# Reading an antibody interface, mutation by mutation

Our target is the Antitoxin VbhA domain-containing protein from Cyanobacteriota, and the binder is an antibody Fv, a heavy chain (H:) paired with a light chain (L:).

Target sequence: MSGKDVRESSQNANSQDAAELEKLKARVDRAIVDARLSREERDDIMRRIYADGRVSVEECEVLRLLQNKIWEGEIQID

Starting binder, the first parent sequence: VH: QVQLQQPGAELVQPGTSVRLSCKASGYTFTEFLMHWVKQRPGQGLEWIGEIVPLAGITNYNEKFKTKATLTVDKSSSTAYMQLSSLTSEDSAVYYCTRPRSGTRAFEYWGQGTLVTVSA VL: DIQMTQSPASLSASVGETVTITCRASGNIYKELAWYQQKQGKSPQLLVYNADNLDDGVPSRFSGSESGTQYSLKINSLQPEDFGSYYCQHYYNLVYTFGSGTKLELK

Structure prediction before any mutation:
């Protein structure tokens, strides 16, 4: 449980959160390999991270990695 | 209990800058987005921008990109908004606000800071 | 950009009446819409999130609904404390856009 979503405490929120984080990590890893990421795909990553009003430590690490790679020119936004 | 504490008022000169504060308590400051909202007297609400407190990552309403700068001090659980090159159009109440958990609707609001840019 | 058109701009009503305030989105916002109440001199307060979920502590006489891209806030049996301003807000797609507001006044 993320601890803040009381309405979903009887749901499978924790396993869905872990699956979402794994997908986000994989998308960033792919972008690093490809050295490119579309604007639409970047925006979708951001939307998924921000969706529940919360940004976890793990999600912050994903954001920082992505932004650093873009800043360093290792990922091209197109 | 979640609380967002803002100073009540700021009187400032045109052409200067002001930094507004929002001290959070009652929750883990770095877990939630923080937003800022403008309201001119007798008028509606405008979203200014948001910040991820742990990472310092910001997203702004295009209208405010050159006017507002959002920062945080994690050690004091305080969010800041600096407003630059102040004009009479910047006289307004400014709120900080935090989402409800599980959605991006704004559940918790500061009391607002009335900024008056003197003529 | 998705625009929000809120109506009416003002509304006069008596205690005990039922009123409805509407917001129309210019495109699909997928129920990512909130309603806020603001009493004069006070901060906004969340009433409804995700179009039809009442926030904790909000009286059941408030309800939210949608039909297509039109979103409504209904207040059954108005009480004296319900007079004030009401705003819708969408938060779809990393954008946060408020409606222009509805001032609900005692007739």
């Amino acid at each position: 449980m993320s601890g803040k979503d009381v309405r979903e405490s009887s749901q499978n929120a924790n396993s869905q959160d872990a699956a979402e984080l794994e997908k986000l990590k994989a998308r960033v890893d792919r972008a690093i390999v490809d050295a490119r990421l579309s604007r639409e795909e970047r925006d979708d990553i951001m939307r998924r991270i921000y969706a529940d009003g919360r940004v976890s430590v793990e999600e912050c690490e994903v954001l920082r990695l992505l932004q650093n790679k873009i800043w360093e020119g290792e990922i091209q936004i197109d | 209990q979640v609380q967002l504490q803002q100073p009540g008022a700021e009187l400032v000169q045109p052409g200067t800058s002001v930094r507004l504060s929002c001290k959070a308590s009652g929750y883990t400051f770095t877990e939630f987005l923080m937003h800022w909202v403008k309201q001119r007297p007798g008028q509606g609400l405008e979203w200014i921008g948001e910040i991820v407190p742990l990472a310092g990552i910001t997203n702004y309403n295009e209208k405010f990109k050159t006017k507002a700068t959002l920062t945080v001090d994690k050690s004091s659980s305080t969010a800041y908004m600096q407003l630059s090159s102040l004009t009479s159009e910047d006289s307004a109440v400014y709120y900080c606000t935090r989402p409800r958990s599980g959605t991006r609707a704004f559940e918790y609001w500061g009391q607002g800071t009335l900024v008056t840019v003197s003529a | 950009d998705i625009q929000m058109t809120q109506s009416p701009a003002s509304l006069s009503a008596s205690v005990g009446e039922t009123v409805t305030i509407t917001c129309r989105a210019s495109g699909n916002i997928y129920k990512e819409l909130a309603w806020y109440q603001q009493k004069q001199g006070k901060s906004p307060q969340l009433l409804v999130y995700n179009a039809d979920n009442l926030d904790d502590g909000v009286p059941s006489r408030f309800s939210g609904s949608e039909s297509g891209t039109q979103y409504s806030l209904k207040i059954n049996s108005l009480q004296p404390e319900d007079f004030g301003s009401y705003y819708c807000q969408h938060y779809y797609n990393l954008v946060y856009t408020f409606g222009s507001g509805t001032k609900l006044e005692l007739k």

Every structure and every change in binding described here is computed by a model, and none of it is measured at the bench. Residues are counted straight along each chain as shown, not by an antibody numbering scheme.

## L:Y30K

The first step is a single mutation in CDR-L1. L:Tyr30 has no lasting contact with the target, and Y30K replaces its aromatic ring with a long, positively charged chain.

Owing to L:Y30K, the complex is predicted to stay intact much as before. The parent sequence is unchanged. L:Lys30 doesn't settle on the target either, which probably explains why the swap matters so little.

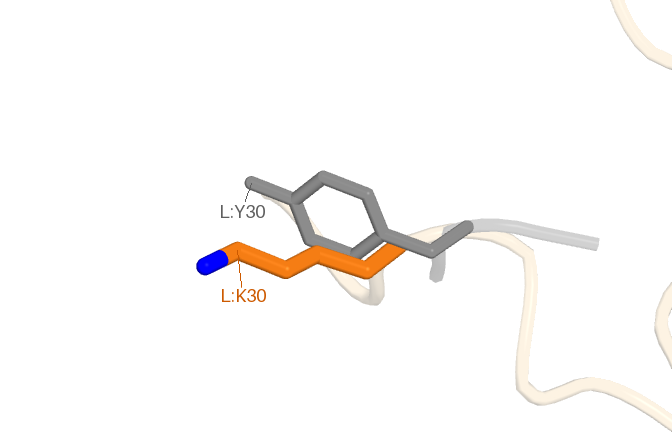
L:Y30K in close-up, with the old side chain in gray, the new one in orange and target residues in blue; no target residue is close enough to be drawn. These views use one predicted model apiece and draw its polar contacts as dashes; the text follows the consensus of the predictions, so the two can differ.

## H:A55I

Now to CDR-H2. H:Ala55 is a small side chain resting against the target's Cys60. A55I keeps the position nonpolar but makes it much larger.

Scored the H:A55I variant; the predicted verdict is beneficial, and the mutation joins the parent sequence. H:Ile55 still meets Cys60 and now also reaches the target's Leu63 and Arg64. The likely reason is simple: a bigger greasy side chain buries more nonpolar surface.

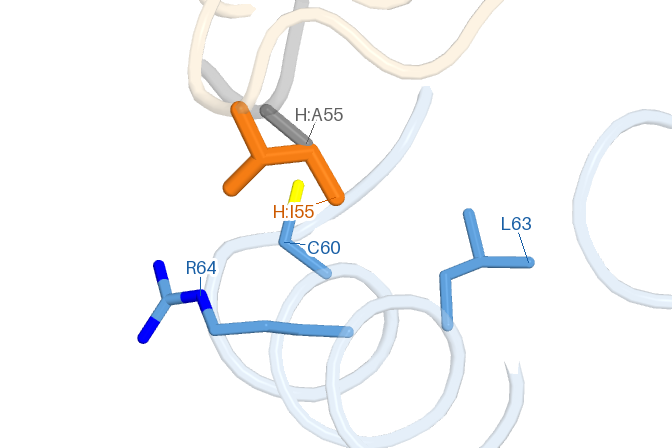
H:A55I in close-up, beside the target's Cys60, Leu63 and Arg64.

## H:L33I and H:T103G

This step pairs two mutations. H:Leu33, in CDR-H1, lies against the target's Tyr50, Gly53 and Val55, and its backbone hydrogen-bonds to the backbone of Gly53. H:Thr103, in CDR-H3, makes a backbone hydrogen bond with Gly53 too.

Swapping in both is predicted to leave the binder a far weaker binder of the target, so the parent sequence stands. Yet H:Ile33 keeps every contact of the leucine, and H:Gly103 keeps its bond and adds one with Asp52. The only loss is elsewhere, where L:Leu94 lets go of Asp43. These contacts don't explain so large a drop, and the pair can't be untangled.

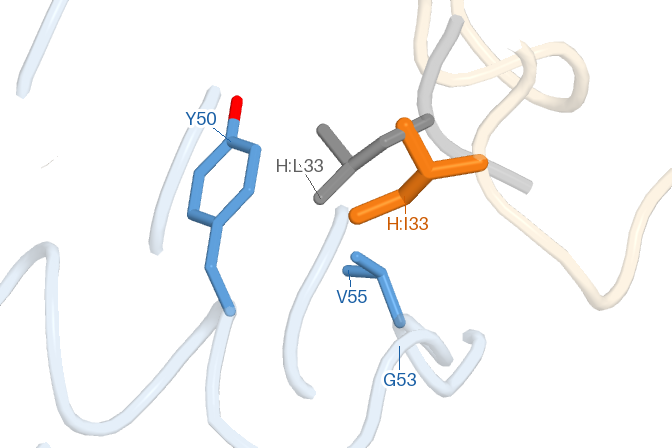
H:L33I in close-up, with the target's Tyr50, Gly53 and Val55.

## H:F32H and H:G102R

H:Phe32, in CDR-H1, lays its ring against the target's Arg54. H:Gly102, in CDR-H3, has no side chain, and its backbone bonds to the backbone of Asp52. F32H brings a smaller, more polar ring; G102R brings a long, charged side chain.

Owing to H:F32H and H:G102R, the complex weakens severely, by prediction. Both mutations are dropped. The model offers no arrangement reliable enough to read contacts from. One possible reason is that a bulky arginine doesn't fit where a bare glycine sits so close to the target.

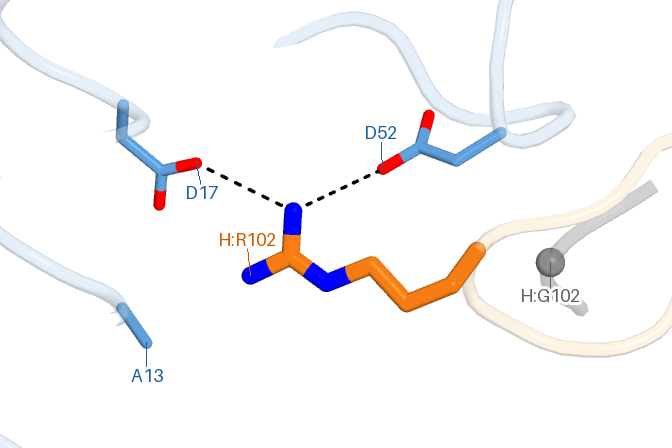
H:G102R in close-up, with the target's Ala13, Asp17 and Asp52.

## H:G102N and H:R104E

The same glycine changes again, this time to asparagine. Alongside it, R104E reverses the charge of H:Arg104, a CDR-H3 residue that lies along the target's Tyr50 and Ala51.

Scored the H:G102N and H:R104E variant; the predicted verdict is strongly detrimental, and the parent sequence carries on. H:Asn102 keeps the backbone bond to Asp52, and H:Glu104 still covers Tyr50 and Ala51. What disappears is the contact between H:Leu33 and Gly53. That seems a small loss for so big a fall, so the cause stays open.

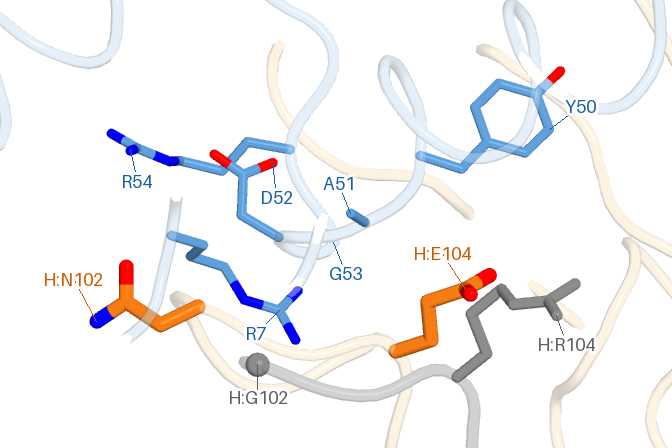
H:R104E and H:G102N in close-up, with the target's Arg7, Tyr50, Ala51, Asp52, Gly53 and Arg54.

## H:E50Y, H:R100H, H:S101K and L:N93R

Four mutations arrive together. H:Glu50, in CDR-H2, rests on the target's Tyr50. In CDR-H3, H:Arg100 grazes Asp52, while H:Ser101 grazes Asp52 and Arg54. L:Asn93, in CDR-L3, lightly meets Asp43 and Arg47.

Swapping in all four is predicted to leave the binder a far weaker binder of the target. None is kept. The modelled pose is too uncertain to show what the new residues touch. One suspicion is charge: L:Arg93 and H:Lys101 both put positive groups near target arginines. Still, there are acids nearby as well, and four changes at once hide the culprit.

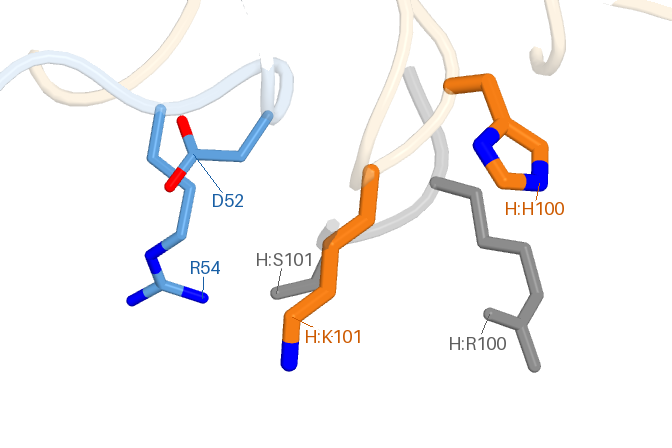
H:S101K and H:R100H in close-up, with the target's Asp52 and Arg54.

## H:I55D

Back to position 55, with one mutation on its own. H:Ile55 covers the target's Cys60, Leu63 and Arg64. I55D exchanges that greasy chain for a short acid, with a positively charged arginine within reach.

Owing to H:I55D, the complex weakens greatly, according to the prediction, and H:Ile55 stays in the parent sequence. H:Asp55 does form a salt bridge with Arg64. But its packing on Cys60 and Leu63 is gone, and nearby H:Ile57 loses Gln67. The salt bridge probably can't repay the lost nonpolar contact.

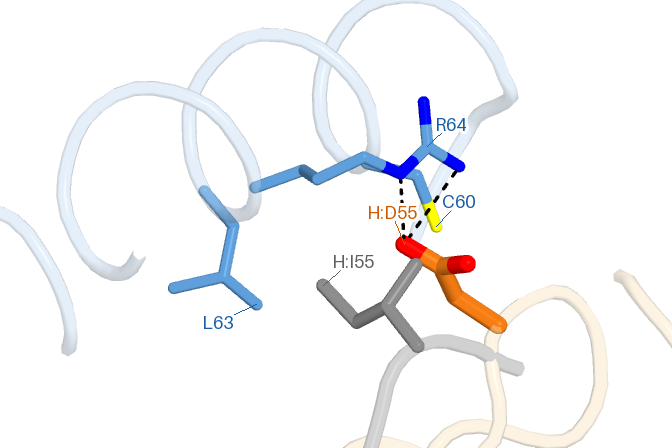
H:I55D in close-up, with the target's Cys60, Leu63 and Arg64.

## H:T30S and H:T103N

H:Thr30, in CDR-H1, only brushes the target's Val55, and T30S trims off a methyl group. H:Thr103 holds Gly53 through its backbone, and T103N gives it a larger polar side chain.

Scored the H:T30S and H:T103N variant; the predicted verdict is detrimental, though not drastically so. The parent sequence is kept. H:Ser30 brushes Val55 just as before. The backbone bond at 103 moves from Gly53 to Asp52, and L:Leu94 gives up Tyr50. That hints at a small shift in the loops, with H:T103N the likelier source, but the two aren't separated.

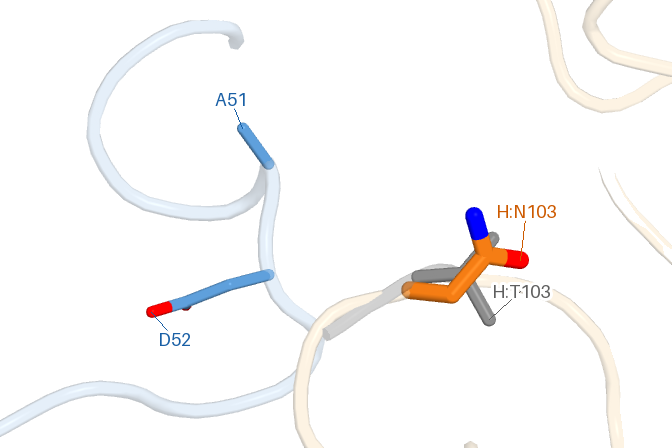
H:T103N in close-up, the old binder laid onto the new pose, with the target's Ala51 and Asp52.

## L:Y30K and L:Y92A

L:Y30K returns, now with a partner. L:Tyr92, in CDR-L3, has no steady contact with the target, and Y92A cuts its large ring down to a methyl group.

Swapping in both is predicted to leave the binder a stronger binder of the target, and both join the parent sequence beside H:A55I. L:Lys30 still touches nothing lasting, while L:Ala92 just reaches Arg47. H:Arg104 now lies against Arg47 as well, despite their like charges. Since L:Y30K alone made little difference earlier, L:Y92A may matter more, perhaps by clearing space; that earlier test, though, had alanine at H:55.

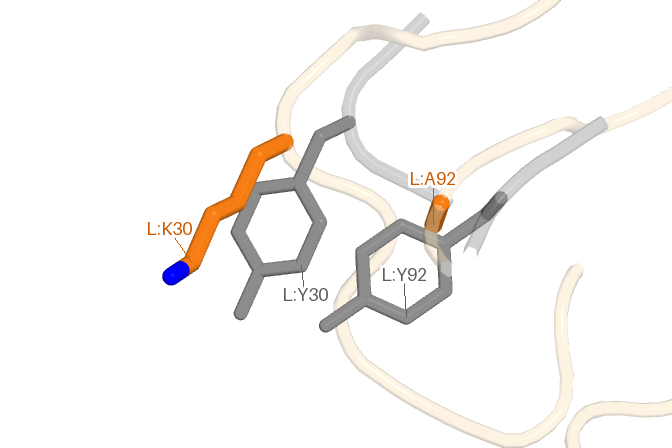
L:Y92A and L:Y30K in close-up; no target residue is close enough to be drawn.

## H:T103K and L:L94Y

H:Thr103 still bonds to Gly53 through its backbone, and T103K would hang a long charged chain there. L:Leu94, in CDR-L3, nestles among the target's Asp43, Met46, Arg47 and Tyr50, and L94Y makes it larger and aromatic.

Owing to H:T103K and L:L94Y, the complex weakens sharply in the prediction, and the parent sequence holds. With no dependable pose, the new contacts can't be read. The tyrosine may be too big for the leucine's place, but the lysine could equally be to blame.

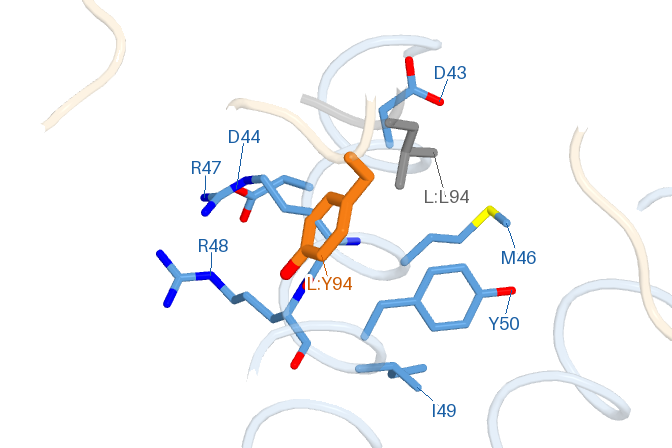
L:L94Y in close-up, the variant laid onto the earlier design's pose, with the target's Asp43, Asp44, Met46, Arg47, Arg48, Ile49 and Tyr50.

## H:L33R, H:L54F, H:G102P and L:L94M

Four contact residues change here. H:Leu33 covers Tyr50, Gly53 and Val55 and bonds to Gly53 through its backbone. H:Leu54, in CDR-H2, sits on the target's Val57 and Cys60. H:Gly102 holds Asp52 by its backbone, and L:Leu94 fills its place by Asp43, Met46, Arg47 and Tyr50.

Scored this four-mutation variant; the predicted verdict is heavily detrimental, and all four are set aside. Again the modelled complex is too unsure to interpret. A charged arginine replacing a buried leucine is a natural suspect, but not a proven one.

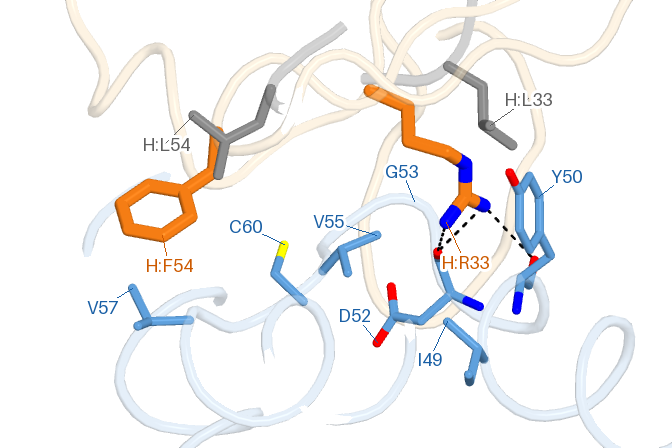
H:L33R and H:L54F in close-up, with the target's Ile49, Tyr50, Asp52, Gly53, Val55, Val57 and Cys60.

## H:F32Y and H:I55A

F32Y adds a hydroxyl to the ring resting on Arg54. I55A takes position 55 back to alanine; in the parent sequence, H:Ile55 covers Cys60 and Leu63, and its backbone hydrogen-bonds to Arg64.

Swapping in both is predicted to leave the binder a weaker binder of the target, so phenylalanine and isoleucine remain. H:Tyr32 keeps Arg54, while H:Ala55 keeps only Cys60. H:Arg104 also leaves Arg47. The lost bulk at 55 is a fair explanation and agrees with the earlier gain from H:A55I, though H:F32Y could contribute.

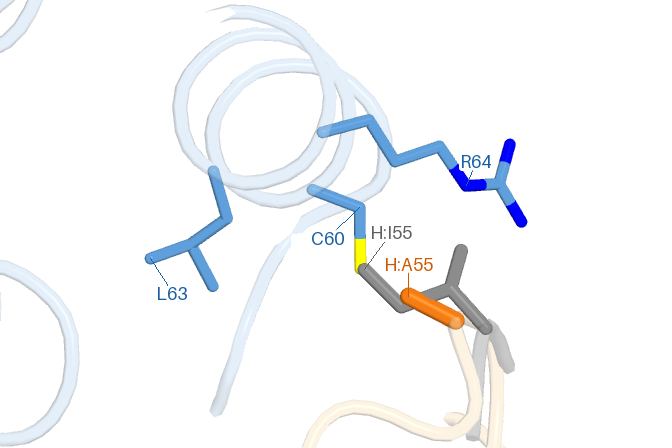
H:I55A in close-up, with the target's Cys60, Leu63 and Arg64.

## H:S101G

One mutation in CDR-H3: H:Ser101 grazes the target's Asp52 and Arg54, and S101G removes its side chain.

Owing to H:S101G, the complex is predicted to stay about as strong as before, and the parent sequence keeps its serine. H:Gly101 grazes the same two residues. H:Thr103 loses its bond to Gly53 and H:Arg104 moves off Arg47, yet the prediction hardly moves. Those two contacts are probably not essential.

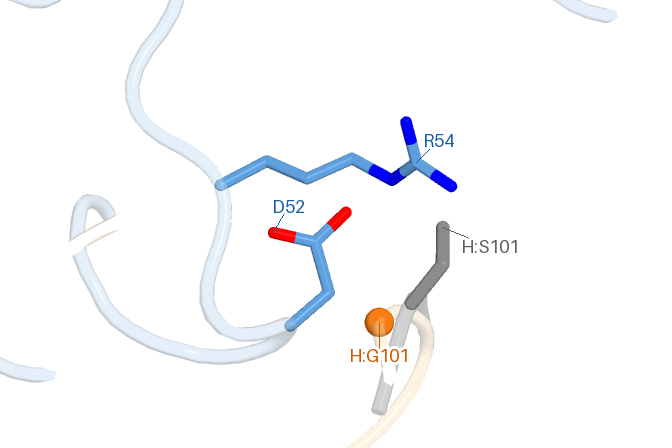
H:S101G in close-up, with the target's Asp52 and Arg54.

## H:P99E and H:R100S

H:Pro99, in CDR-H3, sits on the target's Gly53, and P99E makes it acidic. H:Arg100 grazes Asp52 and Gly53, and R100S removes its positive charge.

Scored the H:P99E and H:R100S variant; the predicted verdict is severely detrimental. The parent sequence stays. No trustworthy pose emerges. Both mutations make the loop more negative near the target's Asp52, which may well be unfavorable.

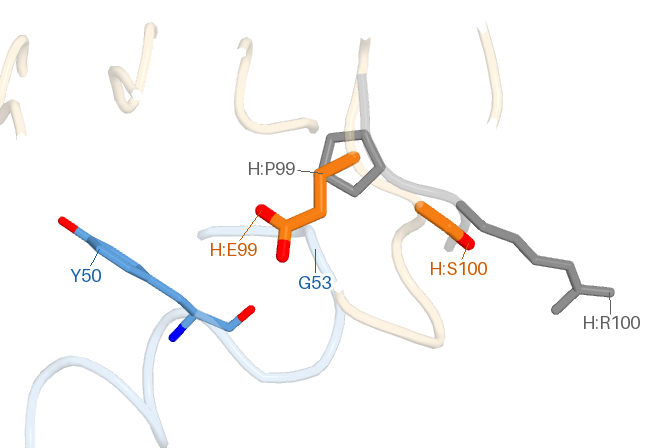
H:R100S and H:P99E in close-up, the variant laid onto the earlier design's pose, with the target's Tyr50 and Gly53.

## H:S101G, H:E107K, L:D55E and L:Y96I

H:S101G comes back with three companions: H:E107K in CDR-H3, L:D55E in CDR-L2 and L:Y96I in CDR-L3. H:Ser101 grazes Asp52 and Arg54; the other three original residues hold no steady contact with the target.

Swapping in all four is predicted to leave the binder a stronger binder of the target, and all four enter the parent sequence. H:Gly101 grazes the same pair, and the three companions still have no steady contact. The bonds at H:Thr103 and H:Arg104 slip away, as they did with H:S101G alone. Contacts don't explain the gain. It presumably comes from the companions or the combination, perhaps by an indirect effect on the binder itself.

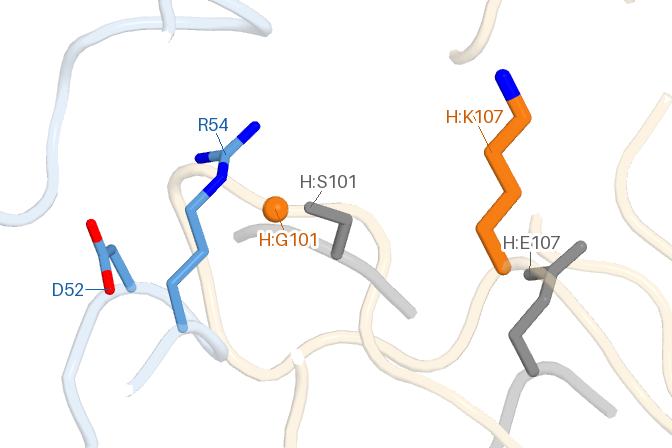
H:S101G and H:E107K in close-up, with the target's Asp52 and Arg54.

## H:L33Y

H:Leu33 changes once more, this time alone. It still covers Tyr50, Gly53 and Val55, with its backbone bonded to Gly53. L33Y makes it larger, aromatic and more polar.

Owing to H:L33Y, the complex weakens dramatically, by prediction, and leucine stays. The model gives no firm pose. The tyrosine is probably too bulky for this close contact.

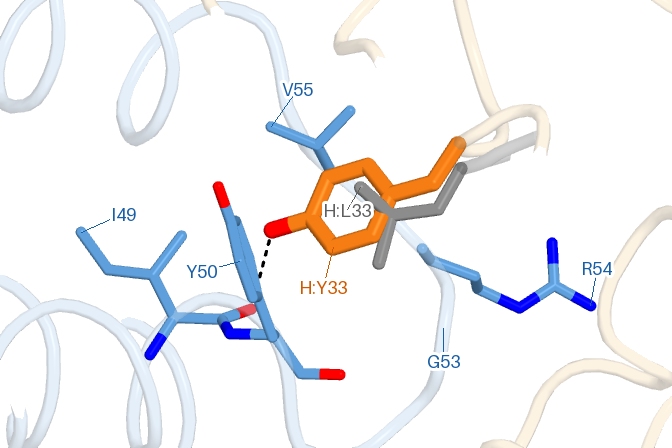
H:L33Y in close-up, with the target's Ile49, Tyr50, Gly53, Arg54 and Val55.

## The design that comes through

The best design is therefore the parent sequence from the H:S101G, H:E107K, L:D55E and L:Y96I step, which also carries H:A55I, L:Y30K and L:Y92A. It is predicted to bind far more strongly than the starting binder.

Best design: VH: QVQLQQPGAELVQPGTSVRLSCKASGYTFTEFLMHWVKQRPGQGLEWIGEIVPLIGITNYNEKFKTKATLTVDKSSSTAYMQLSSLTSEDSAVYYCTRPRGGTRAFKYWGQGTLVTVSA VL: DIQMTQSPASLSASVGETVTITCRASGNIKKELAWYQQKQGKSPQLLVYNADNLEDGVPSRFSGSESGTQYSLKINSLQPEDFGSYYCQHYANLVITFGSGTKLELK

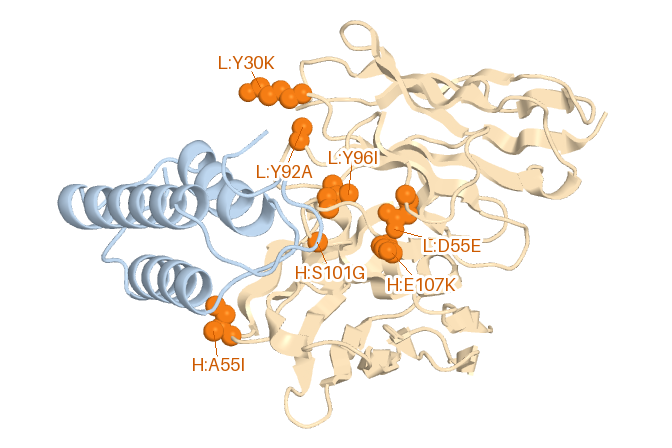
The whole final complex, with the target in pale blue, the binder in pale orange and the side chains that differ from the start as orange spheres.

## What this target wants from a binder

The predictions favor a greasy heavy-chain surface. Position H:55 gives the clearest lesson: isoleucine, large and nonpolar, suits Cys60 and Leu63, while alanine does less and aspartate fails despite its salt bridge. H:Leu54 and H:Ile57 extend that patch over Val57, Cys60, Leu63 and Gln67.

H:33 favors leucine against Tyr50, Gly53 and Val55. Tyrosine fails there alone; isoleucine and arginine fail only in company. At H:32, an aromatic ring suits Arg54.

In CDR-H3, keep H:Gly102 beside Asp52, since arginine, asparagine and proline all appear in failed combinations. Keep H:Pro99 and H:Arg100 too, with the same doubt. H:101 tolerates glycine.

On the light chain, L:Leu94 fits among Asp43, Met46, Arg47 and Tyr50, and its replacements fare badly, though never tested alone. Residues away from the contact can still matter, as the gains involving L:Y92A and the later four-mutation step suggest.

Above all, avoid putting charge into the nonpolar patch, or bulk where the loops sit close to the target.